Student: I have two sequences in front of me, and I'd like to understand how changes to the second affect its fit to the first.
Target: MTQFSPNSPTPTDTLLTVPQALEALKISRTHFYRLRGEGKIKTLQLGARTLVPQREISRLINEALGEAS
Starting nanobody: QVQLQESGGGLVQAGGSLRLSCAASGSTSRILIMGWYRQAPGKQRELVAHSLGDKDTYYADSVKGRFTISRDNAKNTVYLQMNSLKPEDTAVYYCNAAVVVTGTYTEDYWGQGTQVTVSS

Folding the sequences together gives this model.
């Protein structure tokens, strides 16, 4: 029997603002929205606010570094 | 704890070309961004080009089609091929590396700068 249960709670993903995402990736706002338009960054809309899951930022970082998550 | 060393600057006539190089040393395993900024006298430092990993490149509009960034991750080196140079490209060019410290926290590192002067 494995130590990991399929019913284990999933950690709550942290949502970043766009400025926080830009700082994490060290890219410009124009570059960020180009990546979003190309489907390379997924975002969430909460009203007029655009939010970026931290998990999405980590995925991009890991891909850029050649690391598996 | 990343050190950046630029080379390749100099004086060139308008229409000419230069190739800048920047080698990173030290704790280089988590370099996310390598790129180039420039600062002309009396102006703010501006992004010229950078590479997110080895495949996603971005250029300032003023250099698109004339400058090409490339990155050799095995050597931790970034290059900037500058073609069709204009006097307005005259500036100190700074190498930049953005390094992932932990999670989504990144730190910038900067080289000392190399002068590029384009005469008319």
């Amino acid at each position: 029997m494995t130590q990991f249960s399929p019913n284990s709670p999933t950690p709550t993903d942290t949502l970043l603002t766009v400025p926080q995402a830009l700082e994490a990736l060290k890219i410009s706002r124009t570059h960020f929205y180009r990546l979003r338009g190309e489907g390379k960054i997924k975002t969430l809309q909460l009203g007029a606010r655009t939010l970026v899951p931290q998990r999405e930022i980590s995925r991009l970082i890991n891909e850029a570094l050649g690391e598996a998550s | 704890q990343v050190q950046l060393q630029e080379s390749g600057g100099g004086l060139v006539q308008a229409g000419g070309s230069l190739r800048l190089s920047c080698a990173a040393s030290g704790s280089t395993s988590r370099i996310l961004i390598m790129g180039w900024y420039r600062q002309a006298p009396g102006k703010q430092r501006e992004l010229v080009a950078h590479s997110l990993g080895d495949k996603d490149t971005y250029y300032a509009d003023s250099v698109k089609g004339r400058f090409t960034i490339s990155r050799d991750n095995a050597k931790n080196t970034v290059y900037l091929q500058m073609n069709s140079l204009k006097p307005e490209d005259t500036a100190v060019y700074y190498c930049n590396a953005a390094v992932v410290v932990t999670g989504t926290y990144t730190e910038d590192y900067w080289g000392q700068g190399t002068q590029v002067t384009v005469s008319s």
What is the target?

Tutor: It is a helix-turn-helix domain protein from Mycobacteroides, possibly just one domain of it. Helix-turn-helix domains are best known for binding DNA. The binder is a nanobody, and we number both chains sequentially from their first residue, so the numbers don't follow an antibody scheme.

Student: What does the binding site look like?

Tutor: It is mostly helical, with a short loop running through it. Leu25, Ile27, Leu60, Ile61 and Leu65 offer greasy surface. Around them are polar residues such as Ser28, Thr30, His31, Gln54 and Asn62, and charged ones such as Lys26, Arg34, Glu38 and Lys40. The nanobody reaches this surface with all three of its CDR loops. Bear in mind that the structures, and every effect we discuss, come from a structure prediction model; no experiment has confirmed any of it.

Student: Let me begin in CDR2, with glutamate in place of the binder's Asp54. The aspartate has no steady contact with the target. In which direction does the mutation push predicted binding?

Tutor: Nowhere; it stays about level, so the starting design remains the current lead. Glu54 has no steady target contact either. The mutation keeps the negative charge and adds a little length, and with nothing in reach that probably matters little.

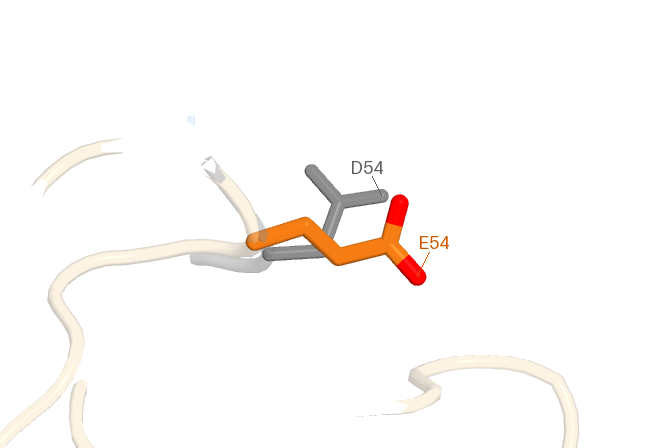
Glutamate in place of the binder's Asp54, with the old side chain in gray and the new one in orange; target residues are shown in blue in these close-ups, but none is near enough to be drawn here. In every panel, a dashed line is a polar contact in that particular model; the text counts only contacts that most of the models share.

Student: Now CDR3: tyrosine in place of Gly103. The glycine only just reaches the target's Ile61. Does this variant make the binder stickier to the target, as far as the model can tell?

Tutor: Yes, it is predicted to be stickier, and it becomes the current lead. Tyr103 lies against the target's Ser58, Ile61 and Asn62, and hydrogen-bonds to Asn62. The binder's neighboring Thr104 gives up its contact with Ile57. The likely reason for the gain is that glycine has no side chain to offer, while tyrosine brings both an aromatic ring and a polar hydroxyl.

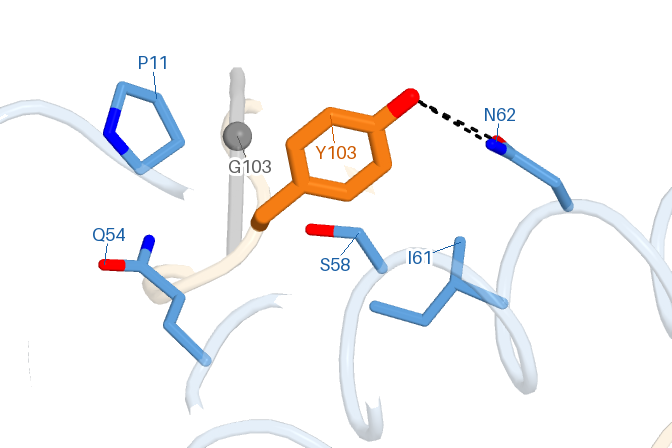
Tyrosine in place of the binder's Gly103, near Pro11, Gln54, Ser58, Ile61 and Asn62 of the target.

Student: With Tyr103 kept, I turn to CDR1 and put lysine in place of Arg30. The arginine rests on the target's Leu65 and forms a salt bridge with its Glu67. With this variant, does the binder become less sticky toward the target, by prediction?

Tutor: No, about equally sticky, so the current lead keeps Arg30. Lys30 holds the salt bridge with Glu67 but loses the contact with Leu65. Elsewhere, the binder's Asp56 loses its salt bridge with the target's Arg34. The preserved positive charge may be why so little changes.

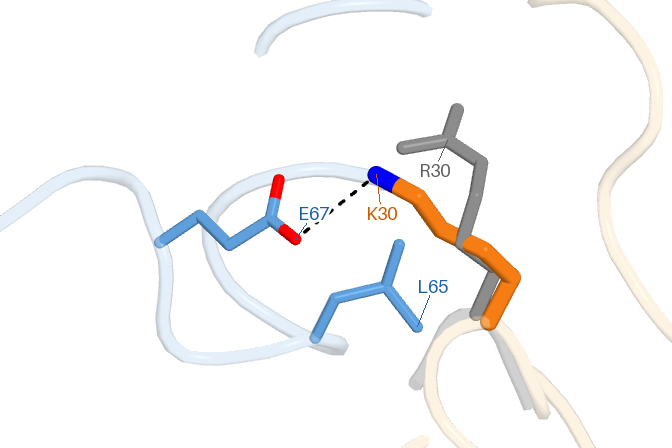
Lysine in place of the binder's Arg30, near Leu65 and Glu67 of the target.

Student: Back to CDR2, with leucine in place of Tyr58. In the current lead, the tyrosine hydrogen-bonds to the target's Ser28 and lies against Thr30 and His31. Which way does predicted binding go?

Tutor: Downward, and by a large margin, so Tyr58 stays. Leu58 touches only His31. The binder's Asp56 also loses its hydrogen bond to His31 and its salt bridge with Arg34. Leucine has neither an aromatic ring nor a polar group, which probably suits this polar corner of the target poorly.

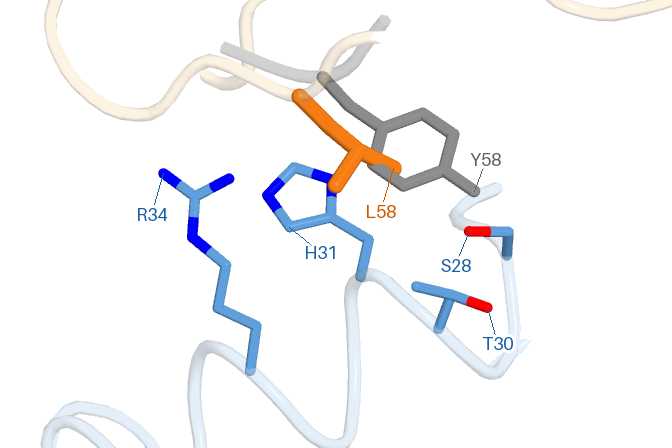
Leucine in place of the binder's Tyr58, near Ser28, Thr30, His31 and Arg34 of the target.

Student: What about the reverse kind of swap nearby, tyrosine in place of Leu52? That leucine sits against the target's Leu60. Is this variant predicted to be stickier?

Tutor: No, it is predicted to be far less sticky, and Leu52 stays. The model no longer settles on a dependable arrangement of the two proteins, so there are no new contacts to interpret. A plausible reason is size and polarity: tyrosine is bulkier than leucine and brings a hydroxyl to a greasy spot.

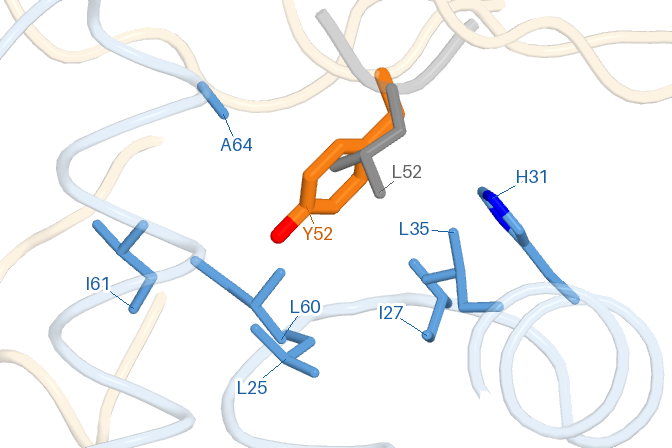
Tyrosine in place of the binder's Leu52, near Leu25, Ile27, His31, Leu35, Leu60, Ile61 and Ala64 of the target.

Student: In CDR3, Asp108 makes a salt bridge with the target's Lys26 and lies against it. Suppose serine takes its place. Does the model expect the binder to become less sticky?

Tutor: No, equally sticky, more or less. The current lead is unchanged. Ser108 carries no charge and only grazes Lys26, so the salt bridge is gone. Its loss costs little here, which suggests that this ion pair, visible as it is, contributes little to the predicted binding.

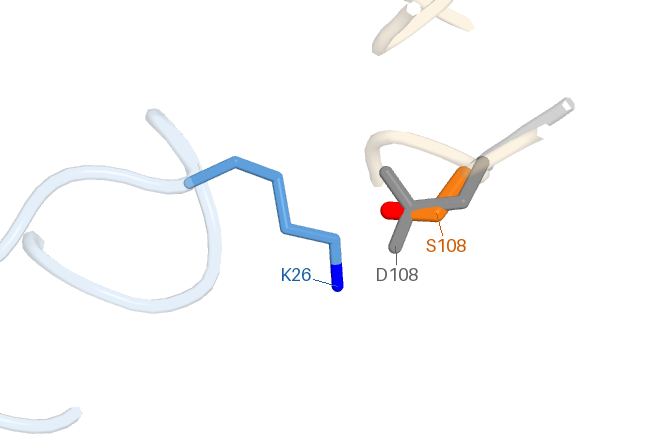
Serine in place of the binder's Asp108, near Lys26 of the target.

Student: Close by is Thr106. Its side chain hydrogen-bonds to the backbone of the target's Ala24, its own backbone hydrogen-bonds to Lys26, and it also lies against Lys26. In which direction does arginine in place of Thr106 push the predicted binding?

Tutor: Sharply downward, so the threonine stays. Again the model finds no arrangement it can trust, and the new contacts can't be read. Arginine is much larger than threonine and puts a positive charge where the target already has Lys26, so crowding and repulsion are both likely contributors.

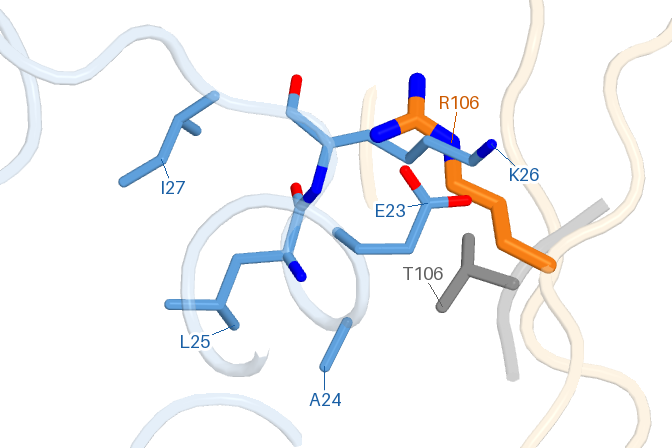
Arginine in place of the binder's Thr106, laid onto the earlier design's pose, near Glu23, Ala24, Leu25, Lys26 and Ile27 of the target.

Student: Next, leucine in place of Thr104, which touches the target's Gln54. Does this make a stickier binder in the prediction?

Tutor: No, about equally sticky, and Thr104 remains in the current lead. Leu104 keeps the contact with Gln54 and adds one with the target's Leu16. That extra greasy contact brings no clear predicted benefit, and the contacts don't tell us why.

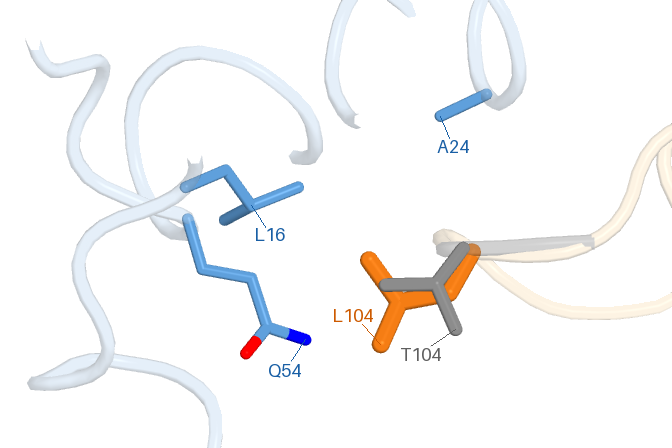
Leucine in place of the binder's Thr104, near Leu16, Ala24 and Gln54 of the target.

Student: In CDR1, I try valine in place of Ile31. The isoleucine makes only a glancing contact with the target's Leu65. Is the variant predicted to be less sticky?

Tutor: No, it comes out about the same, and the current lead keeps Ile31. Val31 makes the same glancing contact with Leu65. The two side chains are both greasy and differ little in size, so a small effect at the edge of the contact is unsurprising.

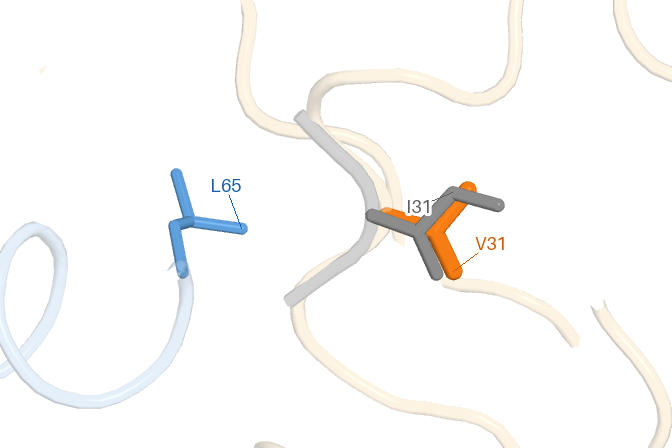
Valine in place of the binder's Ile31, near Leu65 of the target.

Student: The same swap two positions along, then: valine in place of Ile33, which lies against the target's Lys26. Where does predicted binding go?

Tutor: Upward, so Val33 joins Tyr103 in the current lead. The contacts don't readily explain it, though. Val33 only lightly meets Leu25, Lys26 and Ile27. The binder's Leu52 gains a contact with Ile27, but its Asp56 loses both the hydrogen bond to His31 and the salt bridge with Arg34. I would take the improvement as a prediction without a clear cause.

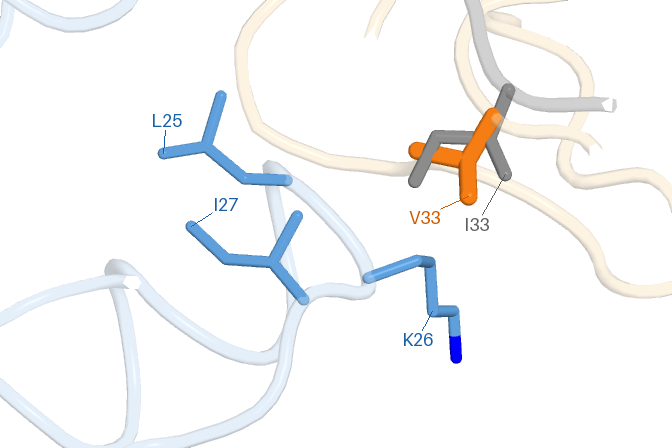
Valine in place of the binder's Ile33, near Leu25, Lys26 and Ile27 of the target.

Student: Let me return to Arg30, which still rests on Leu65 and pairs with Glu67. With asparagine there instead, is the binder expected to be stickier?

Tutor: No, about equally sticky, and Arg30 stays. Asn30 has no charge, so the salt bridge with Glu67 disappears, but it touches the target's Phe4 and Leu65. The binder's Val100 and Tyr103 also reach Phe4, and Tyr103 hydrogen-bonds to the backbone of Pro6. The new contacts may offset the lost ion pair.

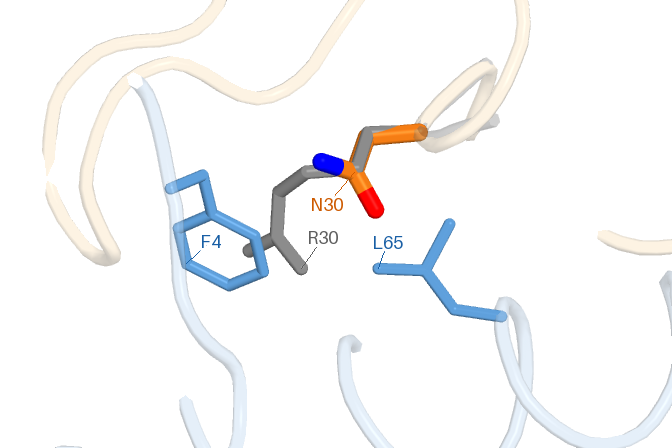
Asparagine in place of the binder's Arg30, with the old binder laid onto the new pose, near Phe4 and Leu65 of the target.

Student: And Tyr58 again, this time with valine in its place? In the current lead the tyrosine lies against the target's Thr30 and His31. Does the model make this variant less sticky?

Tutor: Yes, less sticky, so Tyr58 stays. Val58 keeps the contact with His31 but not the one with Thr30. As with leucine, a greasy side chain without a ring seems a poor replacement here.

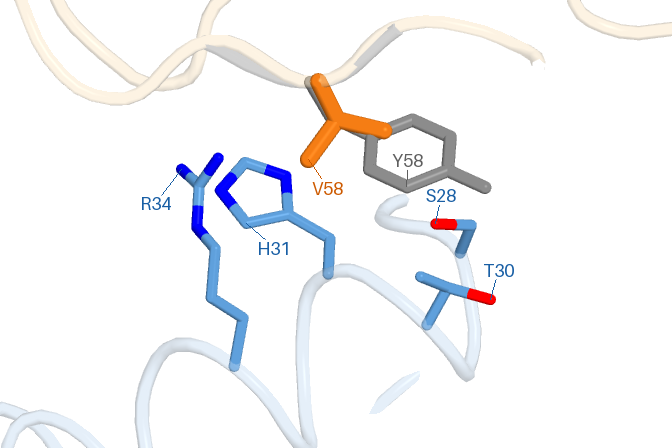
Valine in place of the binder's Tyr58, near Ser28, Thr30, His31 and Arg34 of the target.

Student: Then tryptophan in place of Tyr58, starting from those same contacts with Thr30 and His31. In which direction does that move predicted binding?

Tutor: Upward, and Trp58 enters the current lead alongside Tyr103 and Val33. It lies against Ser28 and His31 and hydrogen-bonds to Ser28 and Thr30, while the binder's Asp56 loses a contact with Leu35. Tryptophan is larger than tyrosine, still aromatic, and can still hydrogen-bond, which probably suits this mixed surface.

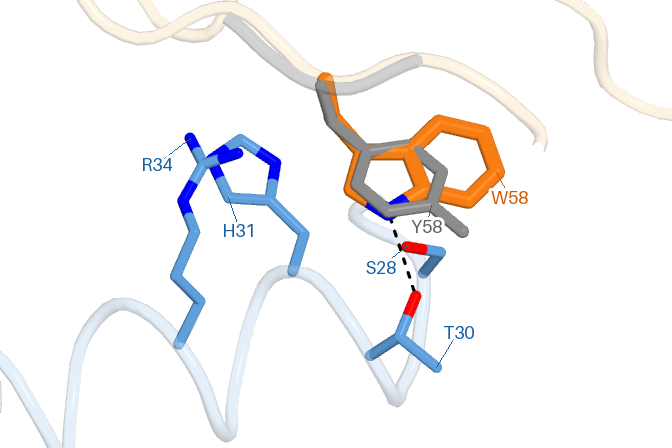
Tryptophan in place of the binder's Tyr58, near Ser28, Thr30, His31 and Arg34 of the target.

Student: The lead has changed a good deal since I asked about Asp54. It still has no steady target contact. Does glutamate in its place make this newer binder stickier, according to the model?

Tutor: No, about equally sticky, so Asp54 stays. Glu54 finds no steady contact in this setting either. The position seems indifferent to the extra length, whichever lead carries it.

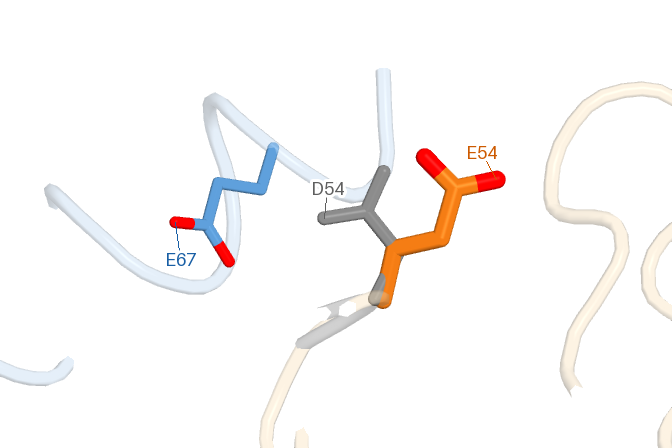
Glutamate in place of the binder's Asp54 in the newer lead, with Glu67 of the target drawn.

Student: In CDR3, Val100 sits against the target's Ile61. If tyrosine replaces it, does the binder become less sticky, by prediction?

Tutor: Yes, less sticky, and Val100 stays. Tyr100 itself touches both Ile61 and Leu65, and the binder's Leu32 and Val33 pick up contacts with Leu65 and Lys26. But Tyr103 loses Ser58, Ile61 and its hydrogen bond to Asn62, touching Gln54 instead. The bulkier residue at 100 probably disturbs the useful tyrosine at 103.

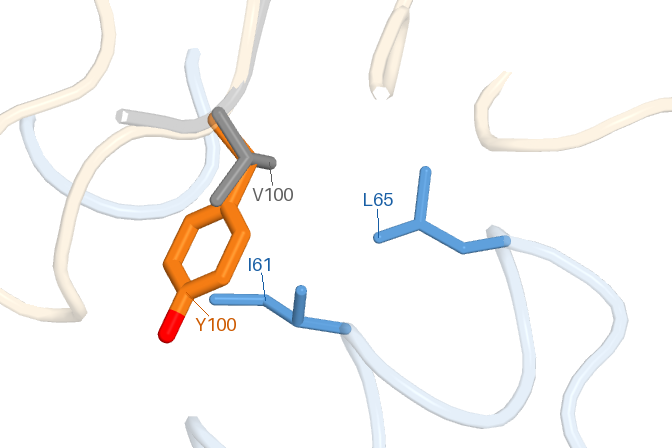
Tyrosine in place of the binder's Val100, near Ile61 and Leu65 of the target.

Student: One more in CDR2: phenylalanine in place of Thr57, whose backbone hydrogen-bonds to the target's Arg34. Which way does predicted binding move?

Tutor: Neither way to any real degree, so Thr57 stays. Phe57 makes the same backbone hydrogen bond to Arg34. Since that bond doesn't depend on the side chain, the swap probably leaves the important part untouched.

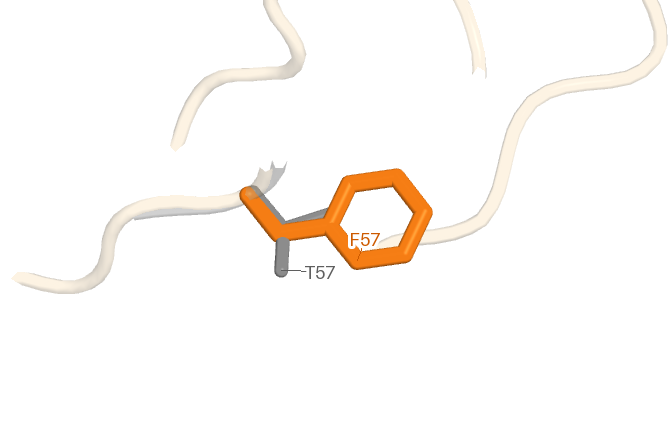
Phenylalanine in place of the binder's Thr57, with no target residue near enough to be drawn.

Student: So where does that leave us?

Tutor: The overall best carries three mutations: tyrosine in place of Gly103, valine in place of Ile33, and tryptophan in place of Tyr58. It is predicted to bind far better than the starting design, and the model is confident in its interface.
Final nanobody: QVQLQESGGGLVQAGGSLRLSCAASGSTSRILVMGWYRQAPGKQRELVAHSLGDKDTWYADSVKGRFTISRDNAKNTVYLQMNSLKPEDTAVYYCNAAVVVTYTYTEDYWGQGTQVTVSS

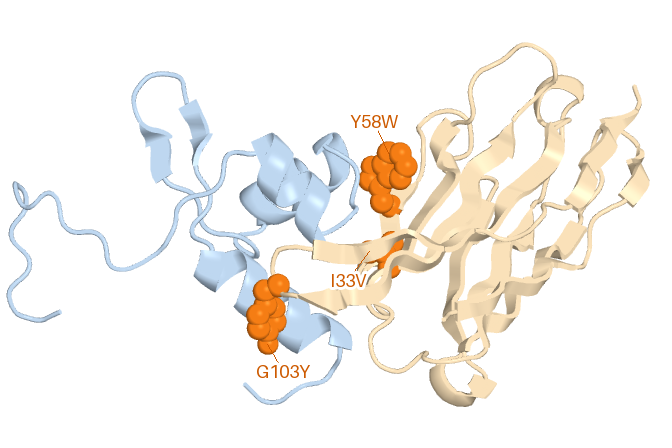
The whole final complex, with the target in pale blue, the binder in pale orange, and the side chains that differ from the start as orange spheres.

Student: What, then, does this target want from a binder?

Tutor: The predictions favor an aromatic residue at binder position 58, facing Ser28, Thr30 and His31. Tryptophan does better than tyrosine, while valine and leucine both do worse. They also favor tyrosine over glycine at 103, where it meets Ser58, Ile61 and Asn62, though no other side chain was tried there.

Student: And the greasy part?

Tutor: Leucine at 52 suits the patch around Ile27, Leu60 and Ala64, and tyrosine there is best avoided. Valine at 100 fits against Ile61, where tyrosine is predicted to hurt. Valine is also favored over isoleucine at 33, for reasons the contacts leave open. Leu32 touches Leu25 and Ile61, but it was never varied, so its importance is untested. The same goes for His50, Asp56 and Ala98.

Student: What about charge and the remaining positions?

Tutor: Keep the small, polar threonine at 106, beside Ala24 and Lys26; a large, positive arginine there is predicted to be very costly. The changes tried at 30, 31, 54, 57, 104 and 108 make little difference. Two of those positions, 30 and 108, form salt bridges that could be removed with little predicted loss. So a contact seen in a model isn't proof that it matters; changing the residue is the better test, and even that answer remains a prediction until someone measures it.